Side-chain swaps in a minibinder against lactoylglutathione lyase

The target is an animal lactoylglutathione lyase: MAVPAEPCGLTDEAAYGACSEPDASTKDFIFQQTMLRVKDPKKSLDFYTRVLGMILLQKFDFPTMKFSLYFLGYEDKNDIPKDKAERTPWTFSRKATLELTHNWGSENDDSQSYHNGNSDPRGFGHIGIAVPDVYKACKRFEELGVKFVKKPDDGKMKGLAFVQDPDGYWIEILNPKHMTSLAHLSSVSWTVLGT

The starting binder has 92 residues: SPYQYAIFLLNRAAEHLMDNLQAAKSEGRKKRLQRMYAAFLQEFQQAIDNSTDKSDQAARRRAEAMVKRNMRLIQQLMDGQISQEEFIRLMQ

The site lies mostly on the target's strands, which supply hydrophobic Phe60, Phe62, Phe67 and Leu69, along with polar or charged Arg37, Asp61, Lys66, Glu99, Thr101 and Asn103. Thr64 and Met65 sit in a loop, and Lys84 and Phe92 are in helical segments.

All structures and outcomes here are computed, and none has been checked by experiment. Each design makes swaps in the binder and is compared with the incumbent, the best design so far.

The first design combines p.Leu9Arg and p.Asn20Arg in helix 1. The starting binder cannot be placed reliably on the target, so neither old residue has contacts to describe. The pair is predicted to stabilize the complex and becomes the incumbent. Arg9 lies against target Phe62 and hydrogen bonds to the backbone of Asp61, while Arg20 touches and hydrogen bonds to target Asn103. Long hydrogen-bond donors three turns apart may help register the helix, though neither can be credited alone.

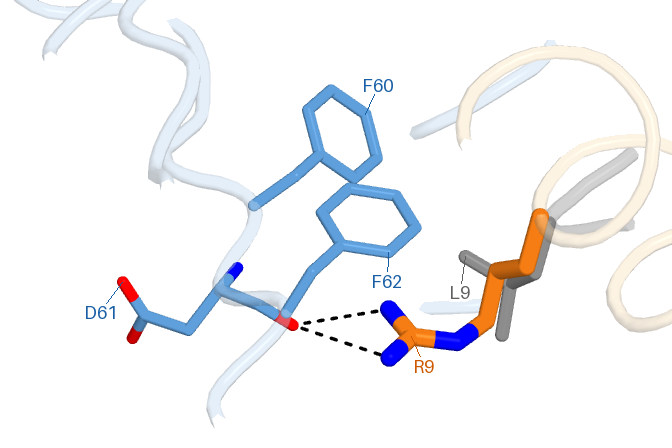
The p.Leu9Arg swap beside target Phe60, Asp61 and Phe62, with the old side chain gray, the new one orange and target residues blue. Throughout, dashed lines are the polar contacts of just the one model drawn; the text counts only contacts that most of the models share.

Next, p.Asp19Ser replaces a helix 1 residue that forms a salt bridge with target Arg37. The predicted effect is neutral, and Asp19 stays. Serine hydrogen bonds to the same arginine, and binder Arg12 picks up target Leu69, so an uncharged polar partner may be enough here.

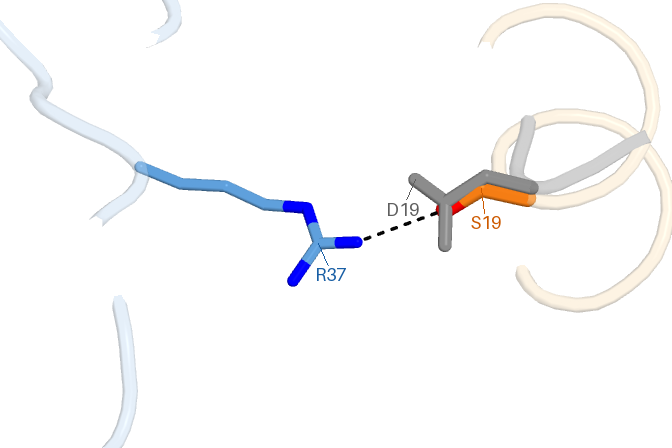
The p.Asp19Ser swap beside target Arg37.

In helix 2, p.Phe40Trp enlarges a ring that rests on target Phe62, Thr64 and Met65. This design underperforms in silico and is dropped. It has no dependable binding pose, perhaps because the indole is too bulky for the space beside the loop.

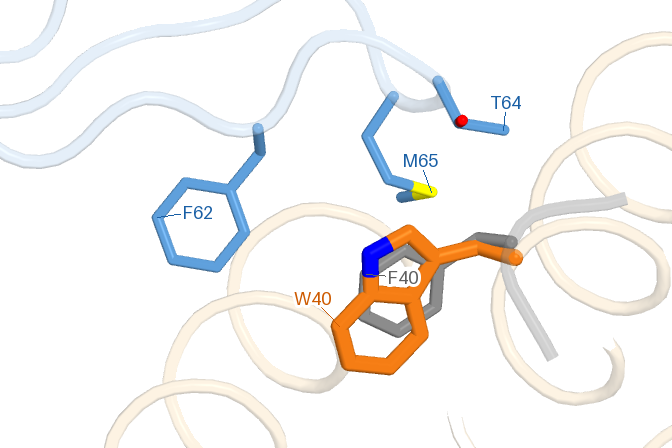
The p.Phe40Trp swap with target Phe62, Thr64 and Met65.

The swaps p.Arg9Met and p.Met36Gln come together. Arg9 contacts target Asp61 and Phe62, and Met36 in helix 2 leans on target Met65 and Lys66. The design ties with the incumbent, which is retained. Met9 keeps the Phe62 contact without the backbone hydrogen bond, and Gln36 only grazes target Thr64, Met65 and Lys66. New packing of binder Arg12 on target Leu69 and binder Ala13 on target Met65 may offset those losses.

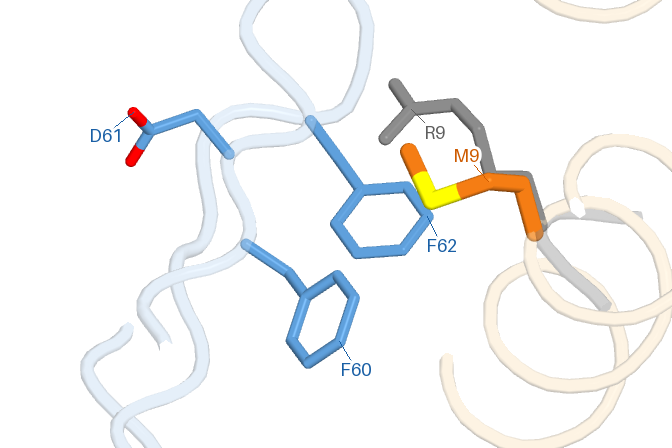
The p.Arg9Met swap with target Phe60, Asp61 and Phe62.

Another pair, p.Asp19Ile and p.Glu43Thr, changes the salt-bridge partner of target Arg37 and a helix 2 glutamate that hydrogen bonds to target Thr64. The predicted effect is strongly negative, and neither swap is kept. No reliable pose remains to inspect. Losing polar anchors on both helices is a plausible cause, as is the low helix propensity of two beta-branched residues.

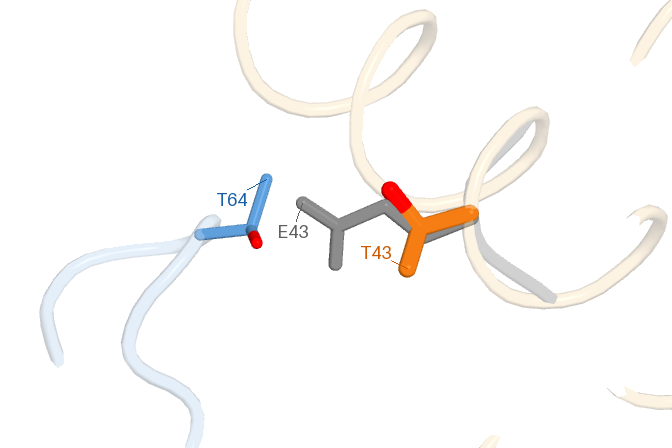
The p.Glu43Thr swap near target Thr64, with the variant laid onto the earlier design's pose.

With p.His16Asn, the change falls on a helix 1 residue that touches target Phe67 and hydrogen bonds to Asn103. It outperforms in silico and is carried forward. Asn16 preserves both interactions while its neighbours adjust: binder Arg12 reaches target Leu69, binder Leu17 meets target Met65, and binder Arg20 moves its hydrogen bond from target Asn103 to the Met65 backbone. The smaller amide probably lets the helix settle more snugly.

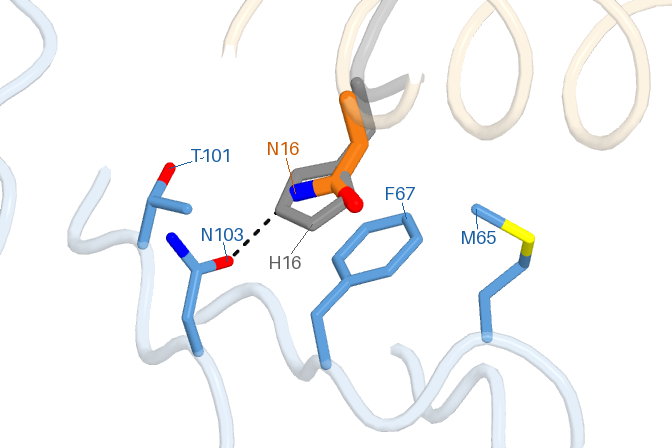
The p.His16Asn swap among target Met65, Phe67, Thr101 and Asn103.

The swap p.Arg32Glu reverses a charge on helix 2, where the arginine has no lasting contact with the target. The predicted effect is positive, so Glu32 joins the incumbent. It makes no lasting contact either, leaving the gain unexplained by direct interactions. More favorable electrostatics near target Lys66 is one possibility.

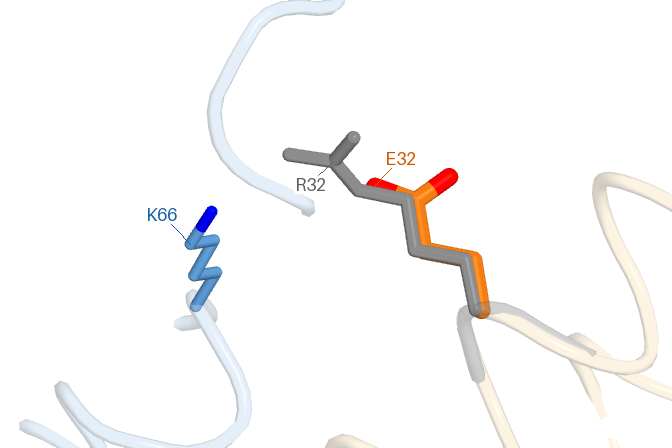
The p.Arg32Glu swap with target Lys66.

The next design pairs p.Phe8Trp with p.Phe44Glu. Phe8 in helix 1 sits against target Phe60 and Phe92, whereas Phe44 in helix 2 has no consistent target partner. Together they are predicted to stabilize the complex, and both are kept. Trp8 extends its reach to target Phe62 and Leu69, while Glu44 stays out of the interface. Binder Arg12 gains target Phe67 and a hydrogen bond to Thr101, although binder Arg9 loses its bond to target Asp61. Broader aromatic coverage could be responsible, but so could the polarity and charge of Glu44.

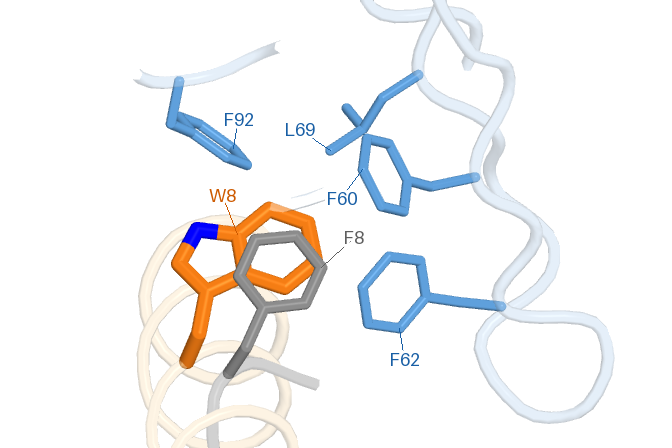
The p.Phe8Trp swap among target Phe60, Phe62, Leu69 and Phe92.

Then p.Asn16Tyr puts a phenol in place of the amide that contacts target Phe67 and Asn103. It is predicted to destabilize the complex, so Asn16 remains. Tyrosine makes the same contacts, but binder Arg20 loses its hold on target Asn103 and the Met65 backbone. As with histidine, a ring here seems to hinder the fit of neighbouring residues.

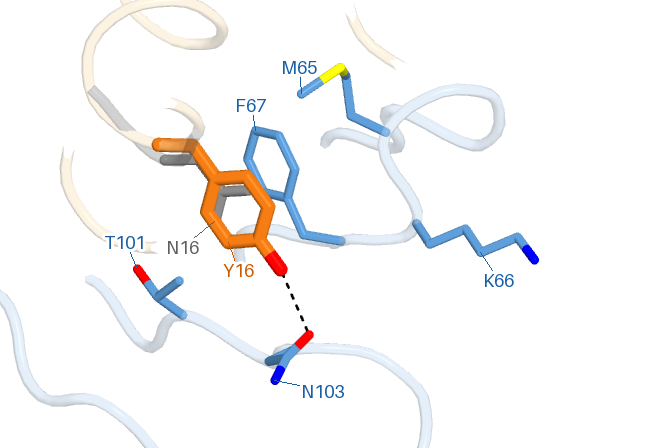
The p.Asn16Tyr swap among target Met65, Lys66, Phe67, Thr101 and Asn103.

A further design combines p.Arg12Leu and p.Met36Leu. Arg12 in helix 1 runs across target Phe62, Phe67 and Leu69, forms a salt bridge with Glu99 and hydrogen bonds to Thr101; binder Met36 touches target Met65 and Lys66. The combination underperforms in silico and is set aside. Of those partners, Leu12 keeps only Phe62 and Leu36 only Lys66. Binder Tyr5 also loses target Phe60, and binder Trp8 loses target Phe62 and Leu69. Leucine's shorter reach and lack of a charged tip at position 12 probably matter, but either swap may contribute.

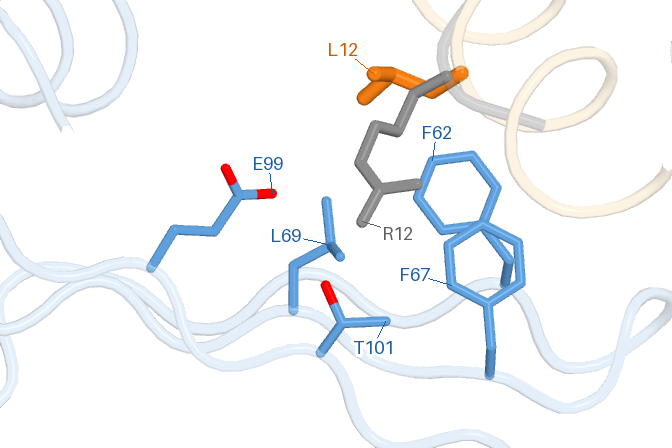
The p.Arg12Leu swap among target Phe62, Phe67, Leu69, Glu99 and Thr101.

On its own, p.Met36Lys gives a charge to the side chain lying on target Met65 and Lys66. The predicted effect is negative, and methionine stays. Lysine touches the same residues, so the contacts offer no explanation, though repulsion from target Lys66 would make chemical sense.

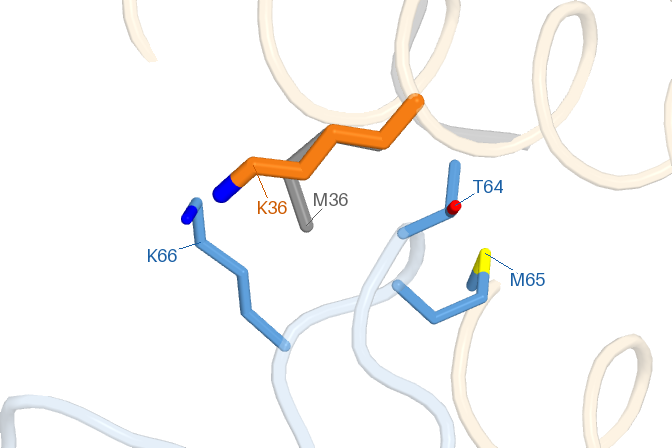
The p.Met36Lys swap beside target Thr64, Met65 and Lys66.

The swap p.Phe40Asn exchanges the ring on target Phe62, Thr64 and Met65 for a small amide. In silico it underperforms, leaving the incumbent unchanged. Asn40 hydrogen bonds to Thr64 and still touches Met65, but no longer reaches Phe62. Binder Arg9 regains its bond to target Asp61, and binder Leu17 meets target Met65, yet these apparently do not replace a well-fitted phenyl ring.

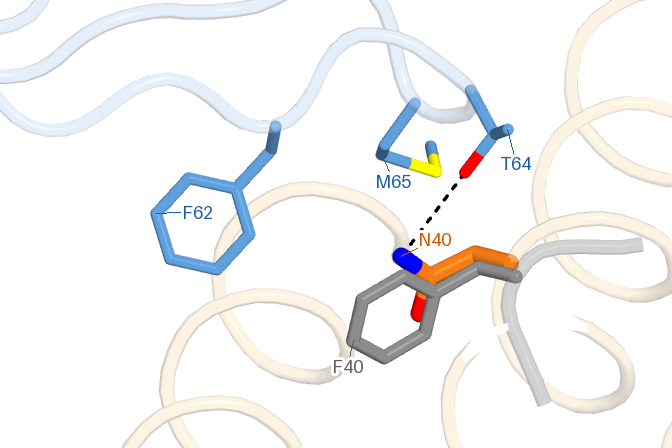
The p.Phe40Asn swap with target Phe62, Thr64 and Met65.

Now p.Asp19Ser recurs in the current incumbent, where aspartate still pairs with target Arg37. The prediction is essentially unchanged, and Asp19 is retained. Serine again substitutes a hydrogen bond for the salt bridge, supporting the idea that the charge is optional.

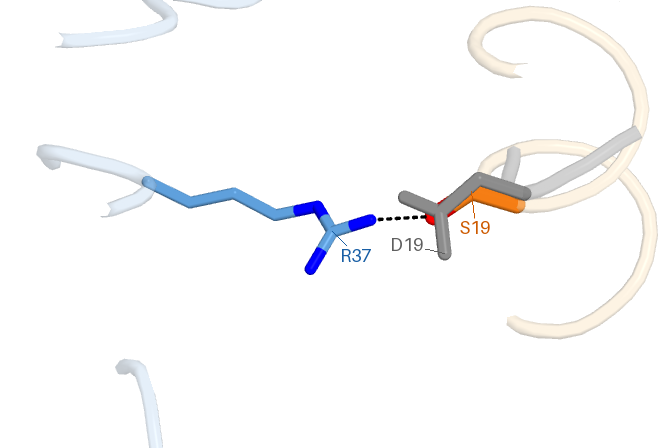
The p.Asp19Ser swap and target Arg37.

In another design, p.Arg12Met accompanies p.Glu43Leu. Arg12 links the target's hydrophobic patch to its Glu99 and Thr101, and Glu43 touches and hydrogen bonds to target Thr64. These swaps are predicted to destabilize the complex severely and are discarded. Met12 contacts only target Phe62, and Leu43 rests on Thr64 without a hydrogen bond. Binder Tyr5 and Phe40 lose target Phe60 and Phe62, respectively. Stripping polar interactions from both helices likely loosens the interface, though each swap's share is unknown.

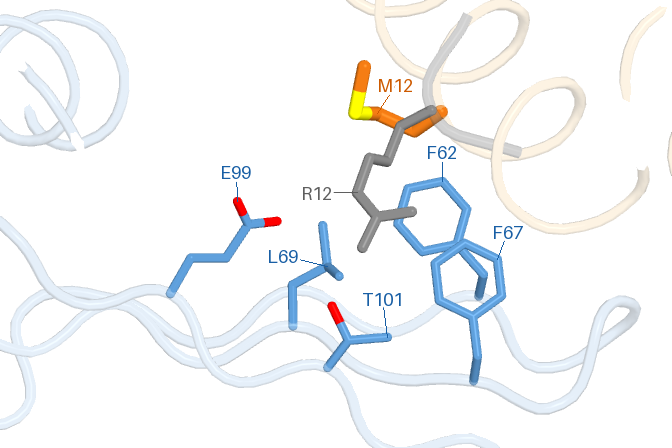
The p.Arg12Met swap among target Phe62, Phe67, Leu69, Glu99 and Thr101.

The reversion p.Trp8Phe shrinks the ring spanning target Phe60, Phe62, Leu69 and Phe92. It performs about level with the incumbent in silico, so Trp8 stays. Phe8 touches just Phe60 and Phe92. Binder Arg12 loses target Phe67 and Thr101, while binder Arg9 recovers its bond to the target Asp61 backbone. These changes may cancel, which suggests that the earlier paired gain owes something to Glu44.

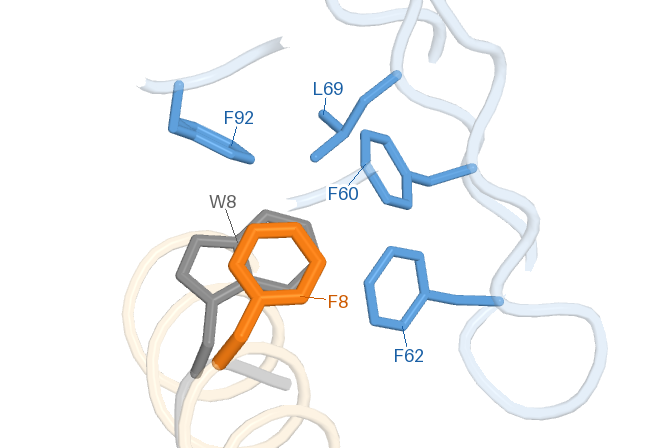
The p.Trp8Phe swap among target Phe60, Phe62, Leu69 and Phe92.

With p.Arg12Phe, an aromatic ring replaces the arginine contacting target Phe62, Phe67, Leu69, Glu99 and Thr101. The predicted effect is negative, and the swap is not kept. Phe12 nestles against target Phe62, Leu69 and Phe92, while binder Trp8 loses Leu69. Hydrophobic packing alone appears unable to make up for arginine's salt bridge and hydrogen bond.

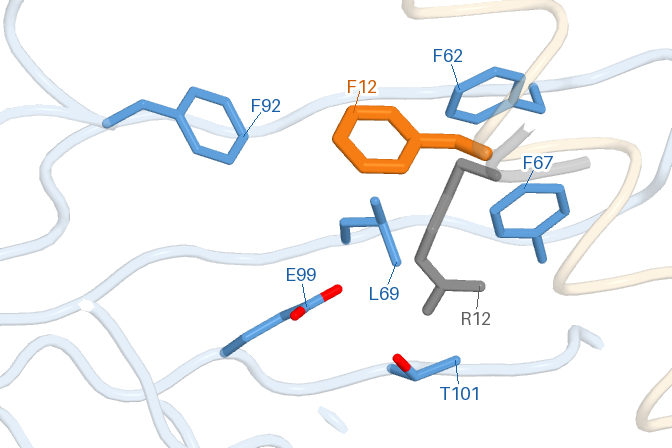
The p.Arg12Phe swap among target Phe62, Phe67, Leu69, Phe92, Glu99 and Thr101.

The best design overall carries p.Phe8Trp, p.Leu9Arg, p.His16Asn, p.Asn20Arg, p.Arg32Glu and p.Phe44Glu. It far outperforms the start in silico, and its interface is modelled with confidence.

Its sequence is: SPYQYAIWRLNRAAENLMDRLQAAKSEGRKKELQRMYAAFLQEEQQAIDNSTDKSDQAARRRAEAMVKRNMRLIQQLMDGQISQEEFIRLMQ

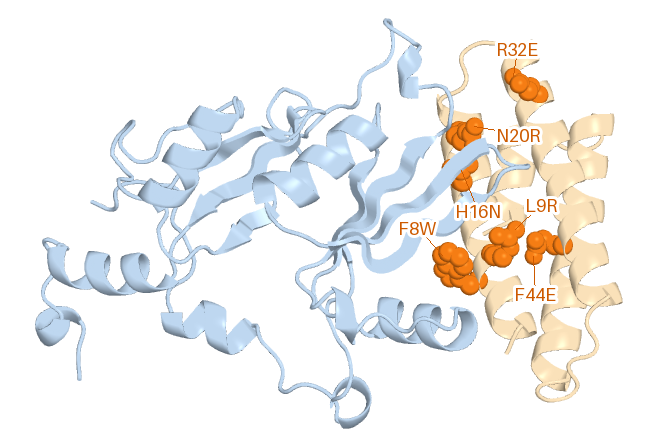
The whole final complex, with the target pale blue, the binder pale orange and side chains that differ from the start as orange spheres.

For this target, the predictions favor a helix that covers the phenylalanine-rich strands while satisfying the polar residues around them. Binder position 8 takes either tryptophan or phenylalanine, with Tyr5, Arg9 and Ala13 adding contacts to target Phe60 or Phe62. Position 12 favors arginine, which combines packing with bonds to target Glu99 and Thr101. Position 16 favors a compact amide facing target Asn103, position 19 accepts aspartate or serine opposite target Arg37, and binder Arg20 reaches the target Met65 backbone.

On helix 2, the predictions favor phenylalanine at position 40, with Met36 and Tyr37 against target Met65. Glu43 looks worth keeping opposite target Thr64, although it is only ever changed in paired swaps. Away from direct contact, glutamate is favored at position 32 and probably at 44. The things to avoid are a purely hydrophobic residue at 12, a bulky ring at 16, lysine at 36, tryptophan or asparagine at 40, and removing polar anchors from both helices at once.